# Reshaping a minibinder for a Nocardia primase/polymerase domain protein

The target was a DNA primase/polymerase bifunctional N-terminal domain-containing protein from Nocardia, possibly just one domain of it.

Target sequence: MHPTRSSEVPVFESCCSPHESAHLLRARYGLPVELFADRLYLTTGHDMEAIVVPSGLSEQVRARLAHLPQATPAIVDPRNRYCTFLTAPTNPYHTVPQPIQHELGFQGVTVPQPGTRVMLPRSDDQFGWHWAYEPTPGRLRLPQRSLVLAAIRLSIYEGADVIPA

Starting minibinder: NSSSSSSSSLSSKERKKILKLIDKVFAKYEKVFRSGSASDKKIERLSELLFLIVEAFGENDFNQVLKLIRQFNKELD

Predicted structure:
Amino acid sequence: MHPTRSSEVPVFESCCSPHESAHLLRARYGLPVELFADRLYLTTGHDMEAIVVPSGLSEQVRARLAHLPQATPAIVDPRNRYCTFLTAPTNPYHTVPQPIQHELGFQGVTVPQPGTRVMLPRSDDQFGWHWAYEPTPGRLRLPQRSLVLAAIRLSIYEGADVIPA
Amino acid sequence: NSSSSSSSSLSSKERKKILKLIDKVFAKYEKVFRSGSASDKKIERLSELLFLIVEAFGENDFNQVLKLIRQFNKELD
């Protein structure tokens, strides 16, 4: 009796080099992956933005965004402290208005400056950088940044109640 | 001065009802986005309206929230 399925080796195991992982992410999801020092990342700015949300808030945000067909791609850091949502930029609002930035900052939410690196998963390992939500295979379609910010702000407000005087 | 009974305060229950209406707006946005038939301009306008809806909600301007929801629904057509 001999093995009958040599082709059943998982693709990620056979593609564990950083170059192979970058190619896979580009081909499967259309992600503009950059490779440096054996690390995979995206650079924020022209083609995409990111919003970094503390873990305590991110569950509510993900639940609210789960209705989107591409599911907002979301990446969790190895220490499970933050969840980074990927978005399309919103013109003409490249910068978030100051009052909104202050509100978000008080809750620990960060909108990285253009040119910031967002680390990508290299494998299916849940102990490293990993997807909370994978992009939909095919052409990359990201939700508008304003939509994701709206979901975050609603999640913040959902726990708040205006108490009558 | 106690005119608050008629003007702007909403109970926690009424506030949650408005939040549910906004969640339905998110669901309608998803349907349009998923359909693939709407132009990029229309998708951008809908997301800007949704942003304004949430801004009005945060300001407790619930009449404006409802007005903007009506505008959102009209834009869907």
């Amino acid at each position: 009796m001999h093995p009958t399925r040599s082709s059943e080796v998982p693709v990620f195991e056979s593609c564990c080099s950083p170059h192979e992982s970058a190619h896979l992410l580009r081909a499967r999801y259309g992600l503009p992956v950059e490779l440096f020092a054996d690390r995979l990342y995206l650079t924020t700015g022209h083609d995409m933005e990111a919003i970094v949300v503390p873990s305590g808030l991110s569950e509510q945000v993900r639940a609210r965004l789960a209705h989107l067909p591409q599911a907002t791609p979301a990446i969790v850091d190895p220490r499970n402290r933050y969840c980074t949502f990927l978005t399309a930029p919103t013109n003409p609002y490249h910068t978030v208005p100051q009052p909104i930035q202050h509100e978000l900052g008080f809750q620990g939410v960060t909108v990285p400056q253009p040119g910031t690196r967002v680390m990508l998963p290299r494998s299916d390992d849940q102990f490293g950088w990993h997807w909370a939500y994978e992009p939909t295979p095919g052409r990359l379609r990201l939700p508008q940044r304003s939509l994701v910010l709206a979901a975050i702000r609603l999640s913040i407000y959902e726990g708040a109640d205006v108490i009558p005087a | 001065n106690s005119s608050s009974s008629s003007s702007s305060s909403l109970s926690s229950k009424e506030r949650k009802k408005i939040l549910k209406l906004i969640d339905k707006v998110f669901a309608k946005y998803e349907k349009v986005f998923r359909s693939g038939s709407a132009s990029d301009k229309k998708i951008e306008r809908l997301s800007e309206l949704l942003f304004l809806i949430v801004e009005a909600f945060g300001e407790n301007d619930f009449n404006q929230v409802l007005k903007l929801i009506r505008q959102f629904n009209k834009e869907l057509d």

Every structure and outcome here came from a computer prediction, and none was confirmed by experiment.

## The edge around Asp161 and Tyr157

The first step put tryptophan in place of Ser12, a residue in the binder's first helix that grazed the target's Asp161. Predicted binding was essentially unchanged. The variant could not be placed reliably on the target, leaving the large ring's contacts unknown, and the starting sequence remained the working design.

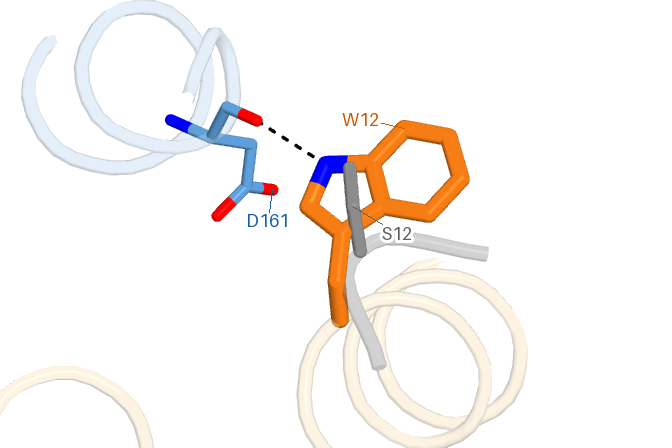
Tryptophan in place of Ser12 near Asp161, with the old side chain in gray, the new one in orange and target residues in blue. Dashes in these pictures mark polar contacts in a single prediction; a bond that most other predictions lack is treated as absent in the text.

Next came glutamine in place of both Glu55 and Phe57 in the second helix. Glu55 had brushed the target's Arg153, while Phe57 lay against its Leu154 and Tyr157. The modelled interface deteriorated, and no dependable binding arrangement emerged. Losing an aromatic cover for those hydrophobic residues was a plausible cause, though the two substitutions were never separated.

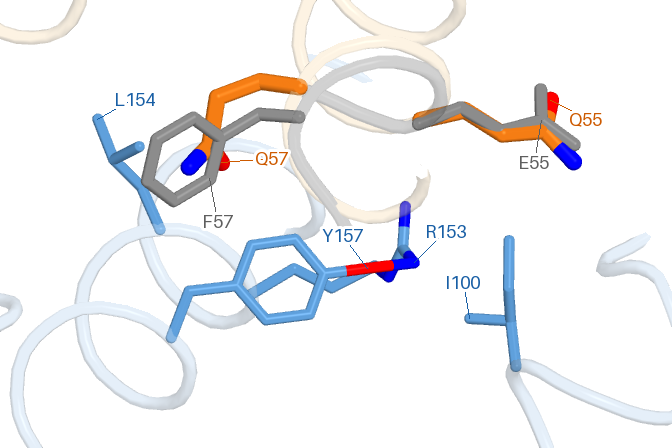
Glutamine in place of Glu55 and Phe57, with the target's Arg153, Leu154 and Tyr157.

## The patch at Leu68 and Leu147

The binder's Tyr29, in the first helix, rested against the target's Leu68 and Leu147. With phenylalanine in place of Tyr29, predicted binding was weaker. The variant's position on the target was too uncertain to explain why, but keeping the ring while removing its hydroxyl offered no benefit.

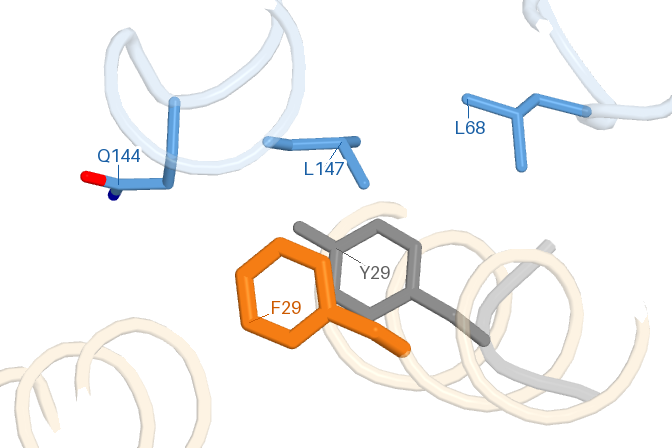
Phenylalanine in place of Tyr29, with the target's Leu68, Gln144 and Leu147.

The following step tried leucine in place of Tyr29, at the same spot beside the two target leucines. The modelled interface improved greatly, and this became the working design. Leu29 touched only Leu147, while the binder's Arg15 reached the target's Asp161 and its Phe33 met Leu142. Since phenylalanine had not helped, the likely advantage was a smaller, branched side chain that let the helix settle more closely than either ring did.

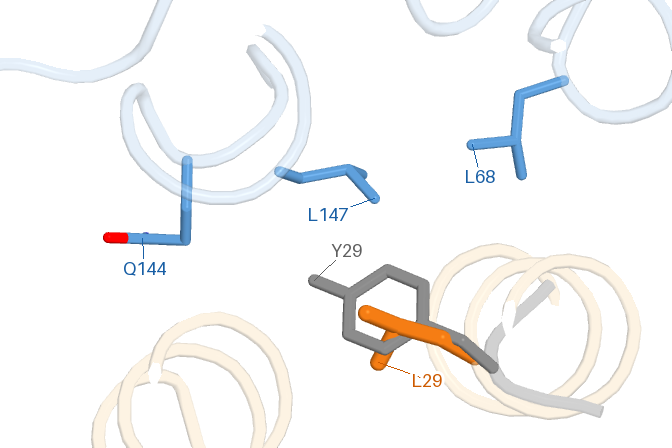
Leucine in place of Tyr29, with the target's Leu68, Gln144 and Leu147.

Further along that helix, Arg34 leaned on the target's Leu68. Glutamate in place of Arg34 made predicted binding much stronger, and the substitution was carried forward. Glu34 still touched Leu68, the binder's Phe33 joined it there, and its Glu30 gained a hydrogen bond to the target's His67. The unchanged contact at position 34 explained little, but a negative charge may have suited a neighborhood that included the target's Arg141.

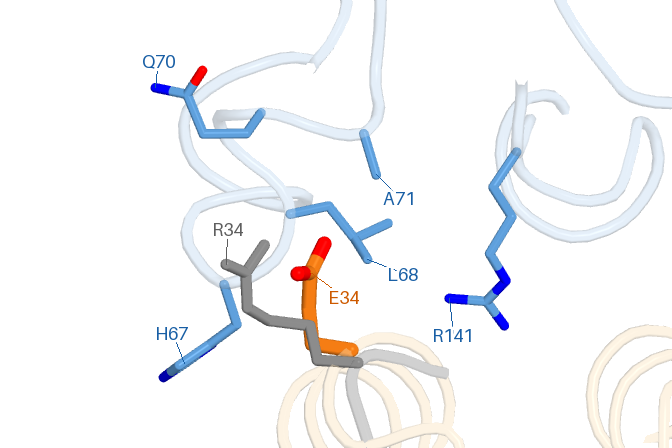
Glutamate in place of Arg34, with the target's His67, Leu68 and Arg141.

## The flanks near Gln144, His67 and Tyr157

The binder's Asp40, early in the second helix, had no consistent partner on the target. When methionine went in place of Asp40, the modelled interface deteriorated sharply. Met40 only skimmed the target's Gln144, while the binder's Arg15 lost a hydrogen bond to the backbone of Tyr157 and its Phe51 left Arg153. Aspartate often stabilizes the beginning of a helix, so the damage may have been indirect.

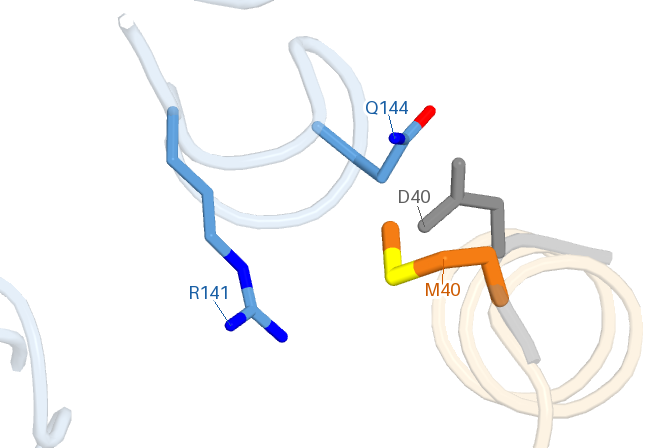
Methionine in place of Asp40, with the target's Arg141 and Gln144.

Another step combined threonine in place of Glu30 with aspartate in place of Gly58. Glu30 had touched the target's Leu65, His67 and Leu68, hydrogen bonding to both the side chain and backbone of His67. Gly58, in the second helix, had only grazed the target's Tyr157. Predicted binding was far weaker, with no trustworthy placement of the binder. Threonine may have been too short to reach His67, or the new charge may have been unwelcome beside Tyr157.

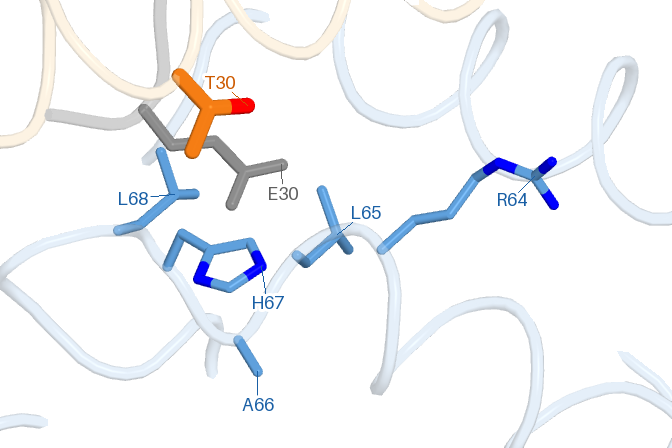
Threonine in place of Glu30, with the target's Leu65, His67 and Leu68.

Tyrosine in place of Glu34, which touched the target's Leu68, was then paired with threonine in place of Gly58, at the fringe of Tyr157. The modelled interface deteriorated. Tyr34 made only glancing contact with His67 and Leu68. Thr58 settled against Tyr157, which gained hydrogen bonds from the binder's Arg15 and Asn60 but lost its backbone bond to Arg15. The binder's Ile22 and Phe51 also left Leu154 and Arg153, respectively. The new contacts apparently did not make up for the lost packing or the missing charge.

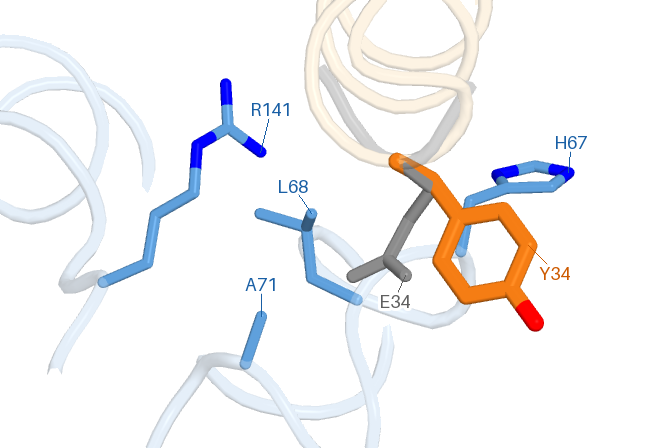
Tyrosine in place of Glu34, with the target's His67, Leu68 and Arg141.

The binder's Asp23, in the first helix, formed a salt bridge with the target's Arg64. Arginine in place of Asp23 was tested with phenylalanine in place of Gly58, the slight contact at Tyr157. Predicted binding came out much weaker. Arg23 brought a positive charge close to Arg64, and Phe58 lay across Arg153, Leu154 and Tyr157. The binder's Leu19 moved from Leu154 to Tyr157, and its Arg15 and Glu34 lost contacts too. Repulsion was a likely contributor, although crowding by the new ring could also have mattered.

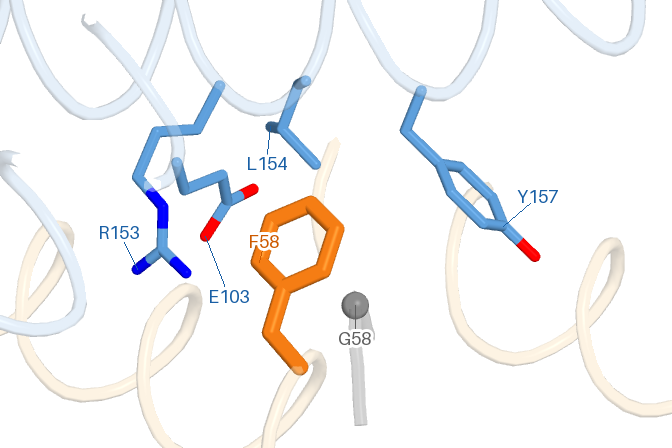
Phenylalanine in place of Gly58, with the target's Arg153, Leu154 and Tyr157.

## The His94 loop and the His67 side

Glu44 and Ser47, in the binder's second helix, both rested against the target's Gln144. With glycine in place of Glu44 and aspartate in place of Ser47, the modelled interface improved, and both entered the working design.

The binder shifted on the target. Gly44 lay lightly against Asn91, Tyr93 and His94, while Asp47 touched His94 and hydrogen bonded to Ser146. In the first helix, Leu19 reached the target's Arg64 and Asp23 gained a backbone hydrogen bond with His67, as Glu30 gave up its bonds there. Glycine perhaps made room for the loop while aspartate supplied a polar anchor, but neither was tested alone.

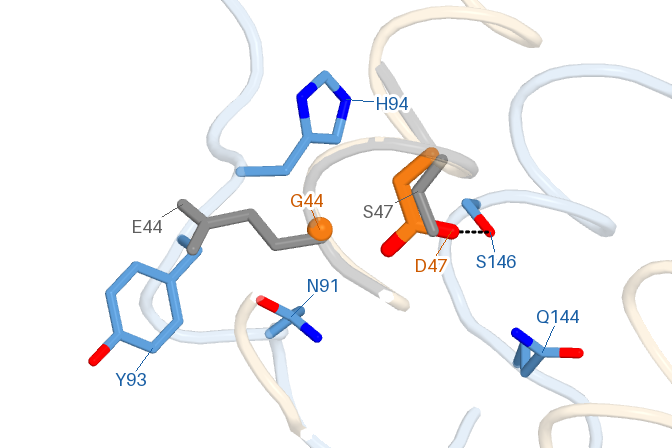
Glycine in place of Glu44 and aspartate in place of Ser47, with the target's Tyr93, His94, Gln144 and Ser146 and the old binder overlaid on the new pose.

Serine in place of Ala27 altered a first-helix residue in faint contact with the target's His67 and Leu68. Predicted binding held steady, and the alanine stayed. Ser27 made the same slight contacts, suggesting that this spot accepted either small side chain.

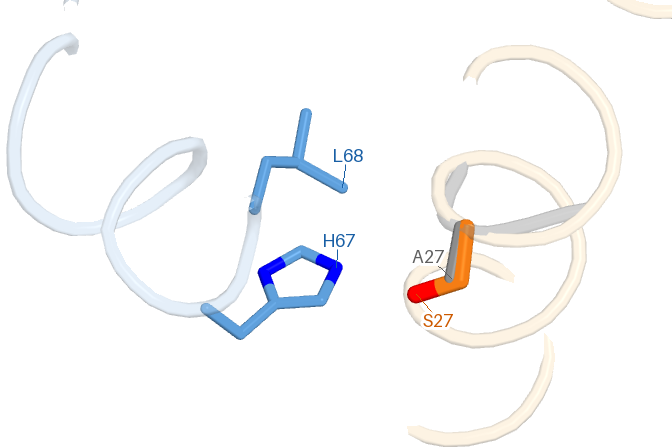
Serine in place of Ala27, with the target's His67 and Leu68.

In the shifted arrangement, the binder's Glu34 formed a salt bridge with the target's Arg141, and its Lys41 lay against Tyr93. Methionine in place of Glu34, together with alanine in place of Lys41, weakened predicted binding. Met34 merely brushed Gln70 and Arg141. Ala41 still met Tyr93, but the binder's Asp40 and Glu48 lost their packing with Pro92 and His94, respectively. Either the missing salt bridge or a looser hold on the loop could have been responsible.

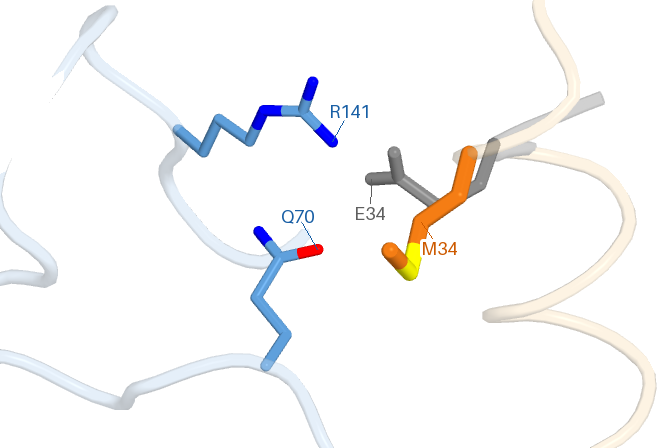
Methionine in place of Glu34, with the target's Gln70 and Arg141.

The next step put glutamate in place of Phe51, a second-helix residue that touched the target's His94, Pro97, Ile100 and Arg153. The modelled interface was about as good as before, and the substitution was not adopted. Glu51 kept contact with His94, Pro97 and Ile100 and hydrogen bonded to His94, while the binder's Glu48 lost its own bond to that histidine. The new polar contact may have roughly offset the losses.

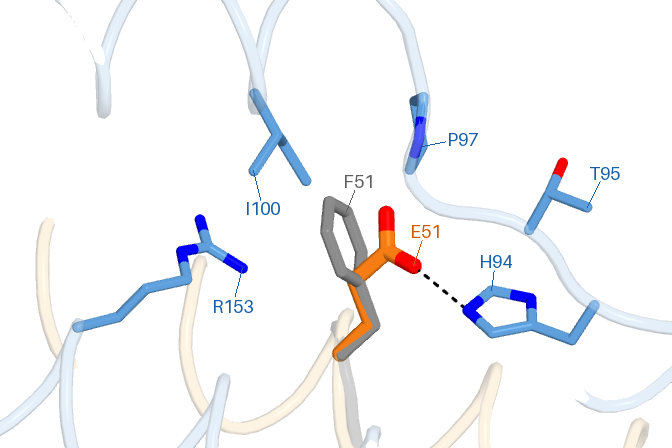
Glutamate in place of Phe51, with the target's His94, Pro97, Ile100 and Arg153.

## From Asp161 to the surface around Leu147

The binder's Asn60 sat in a loop, just within reach of the target's Asp161. Arginine in place of Asn60 left predicted binding much the same, so the working design kept asparagine. Arg60 did form a salt bridge with Asp161. It may have added little because exposed charges are already well solvated and the binder's Arg15 had been pairing with that aspartate.

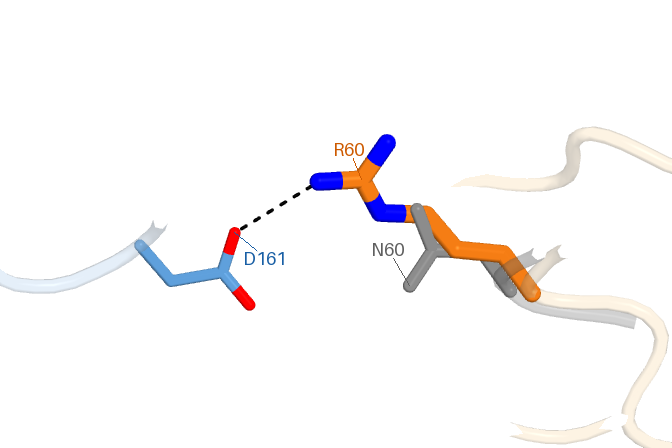
Arginine in place of Asn60, with the target's Asp161.

Leucine in place of Arg15, the salt-bridge partner of the target's Asp161, was combined with arginine in place of Phe26. From the middle of the first helix, Phe26 had nestled among the target's Arg64, Leu65, His67, Leu147, Ala150, Ala151 and Leu154. The modelled interface deteriorated severely, and the binder had no reliable placement. A charge in that largely hydrophobic site was probably costly, though leucine's inability to form the salt bridge may have contributed.

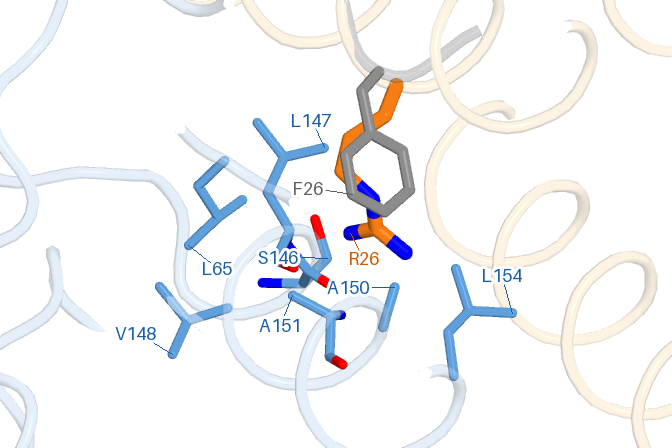
Arginine in place of Phe26, with the target's Leu65, Leu147, Ala150, Ala151 and Leu154 and the variant overlaid on the earlier design's pose.

Histidine in place of Phe26 changed that same ring on its own. Predicted binding was weaker. His26 hydrogen bonded to the target's His67 and the backbone of Leu147, but no longer packed against Leu65, Ala150, Ala151 or Leu154. The binder's Phe33 gained contact with Leu147, while its Leu19 left Arg64 and its Asp23 left His67. Hydrogen bonds seemed a poor exchange for broad hydrophobic coverage.

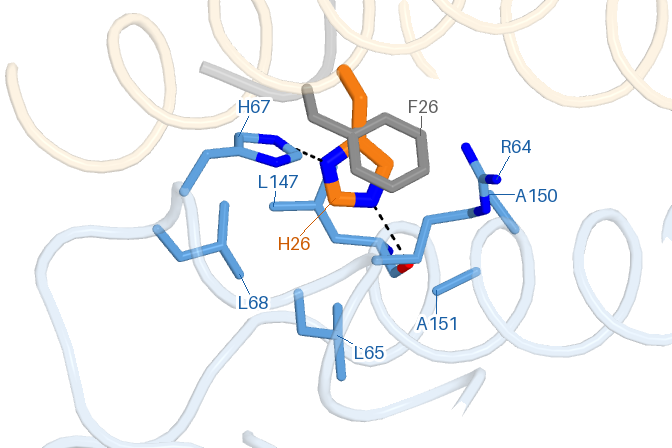
Histidine in place of Phe26, with the target's Leu65, His67, Leu147, Ala150 and Ala151.

Methionine in place of Glu30 was tested with glutamate in place of Asp40. Glu30 now rested against the target's Pro69 and Leu147, while Asp40 touched Pro92 and Tyr93 and made a backbone hydrogen bond with Asn91. The modelled interface deteriorated markedly. Met30 added contacts with Leu68 and Gln70, but Glu40 retained only Tyr93. Also lost were the bridge from the binder's Arg15 to Asp161, its Asp23 bond with His67 and its Phe26 contact with Leu65. Such scattered losses suggested that one or both substitutions had unseated the binder.

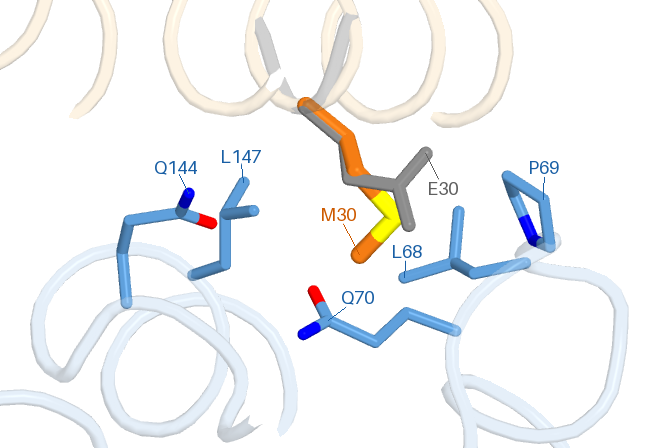
Methionine in place of Glu30, with the target's Leu68, Pro69, Gln70 and Leu147.

## What this target wanted from a binder

The best design carried leucine in place of Tyr29, glutamate in place of Arg34, glycine in place of Glu44 and aspartate in place of Ser47. Its predicted binding was far stronger than at the start, and its interface was modelled with confidence.

Final sequence: NSSSSSSSSLSSKERKKILKLIDKVFAKLEKVFESGSASDKKIGRLDELLFLIVEAFGENDFNQVLKLIRQFNKELD

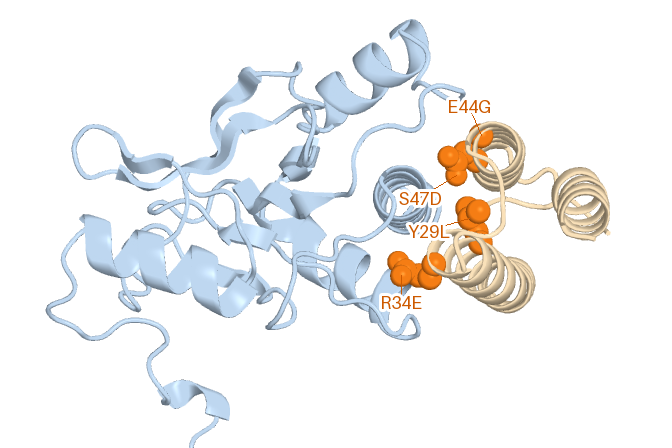
The final complex, with the target in pale blue, the binder in pale orange and side chains that differ from the start as orange spheres.

The predictions favored a hydrophobic center over the target's Leu147, Ala150, Ala151, Leu154 and Tyr157. The binder's Phe26 anchored it, supported by Leu19, Ile22, Leu50, Val54 and Phe57, with leucine preferred to either aromatic residue tried at position 29.

Around that center, they favored complementary charges: the binder's Arg15 facing the target's Asp161, Asp23 facing Arg64 and Glu34 facing Arg141. Near the target's His94 loop and Ser146, they preferred Gly44 and Asp47 as a pair, with Asp40 retained. Positions 27, 51 and 60 tolerated the alternatives tried, without a gain.

The predictions argued against a polar residue at position 26 and methionine at position 40. Replacing Glu30 or Phe57, breaking the salt bridges and enlarging Gly58 also fared poorly, though only in paired substitutions. Extra contacts at one position were generally not worth loosening the fit elsewhere.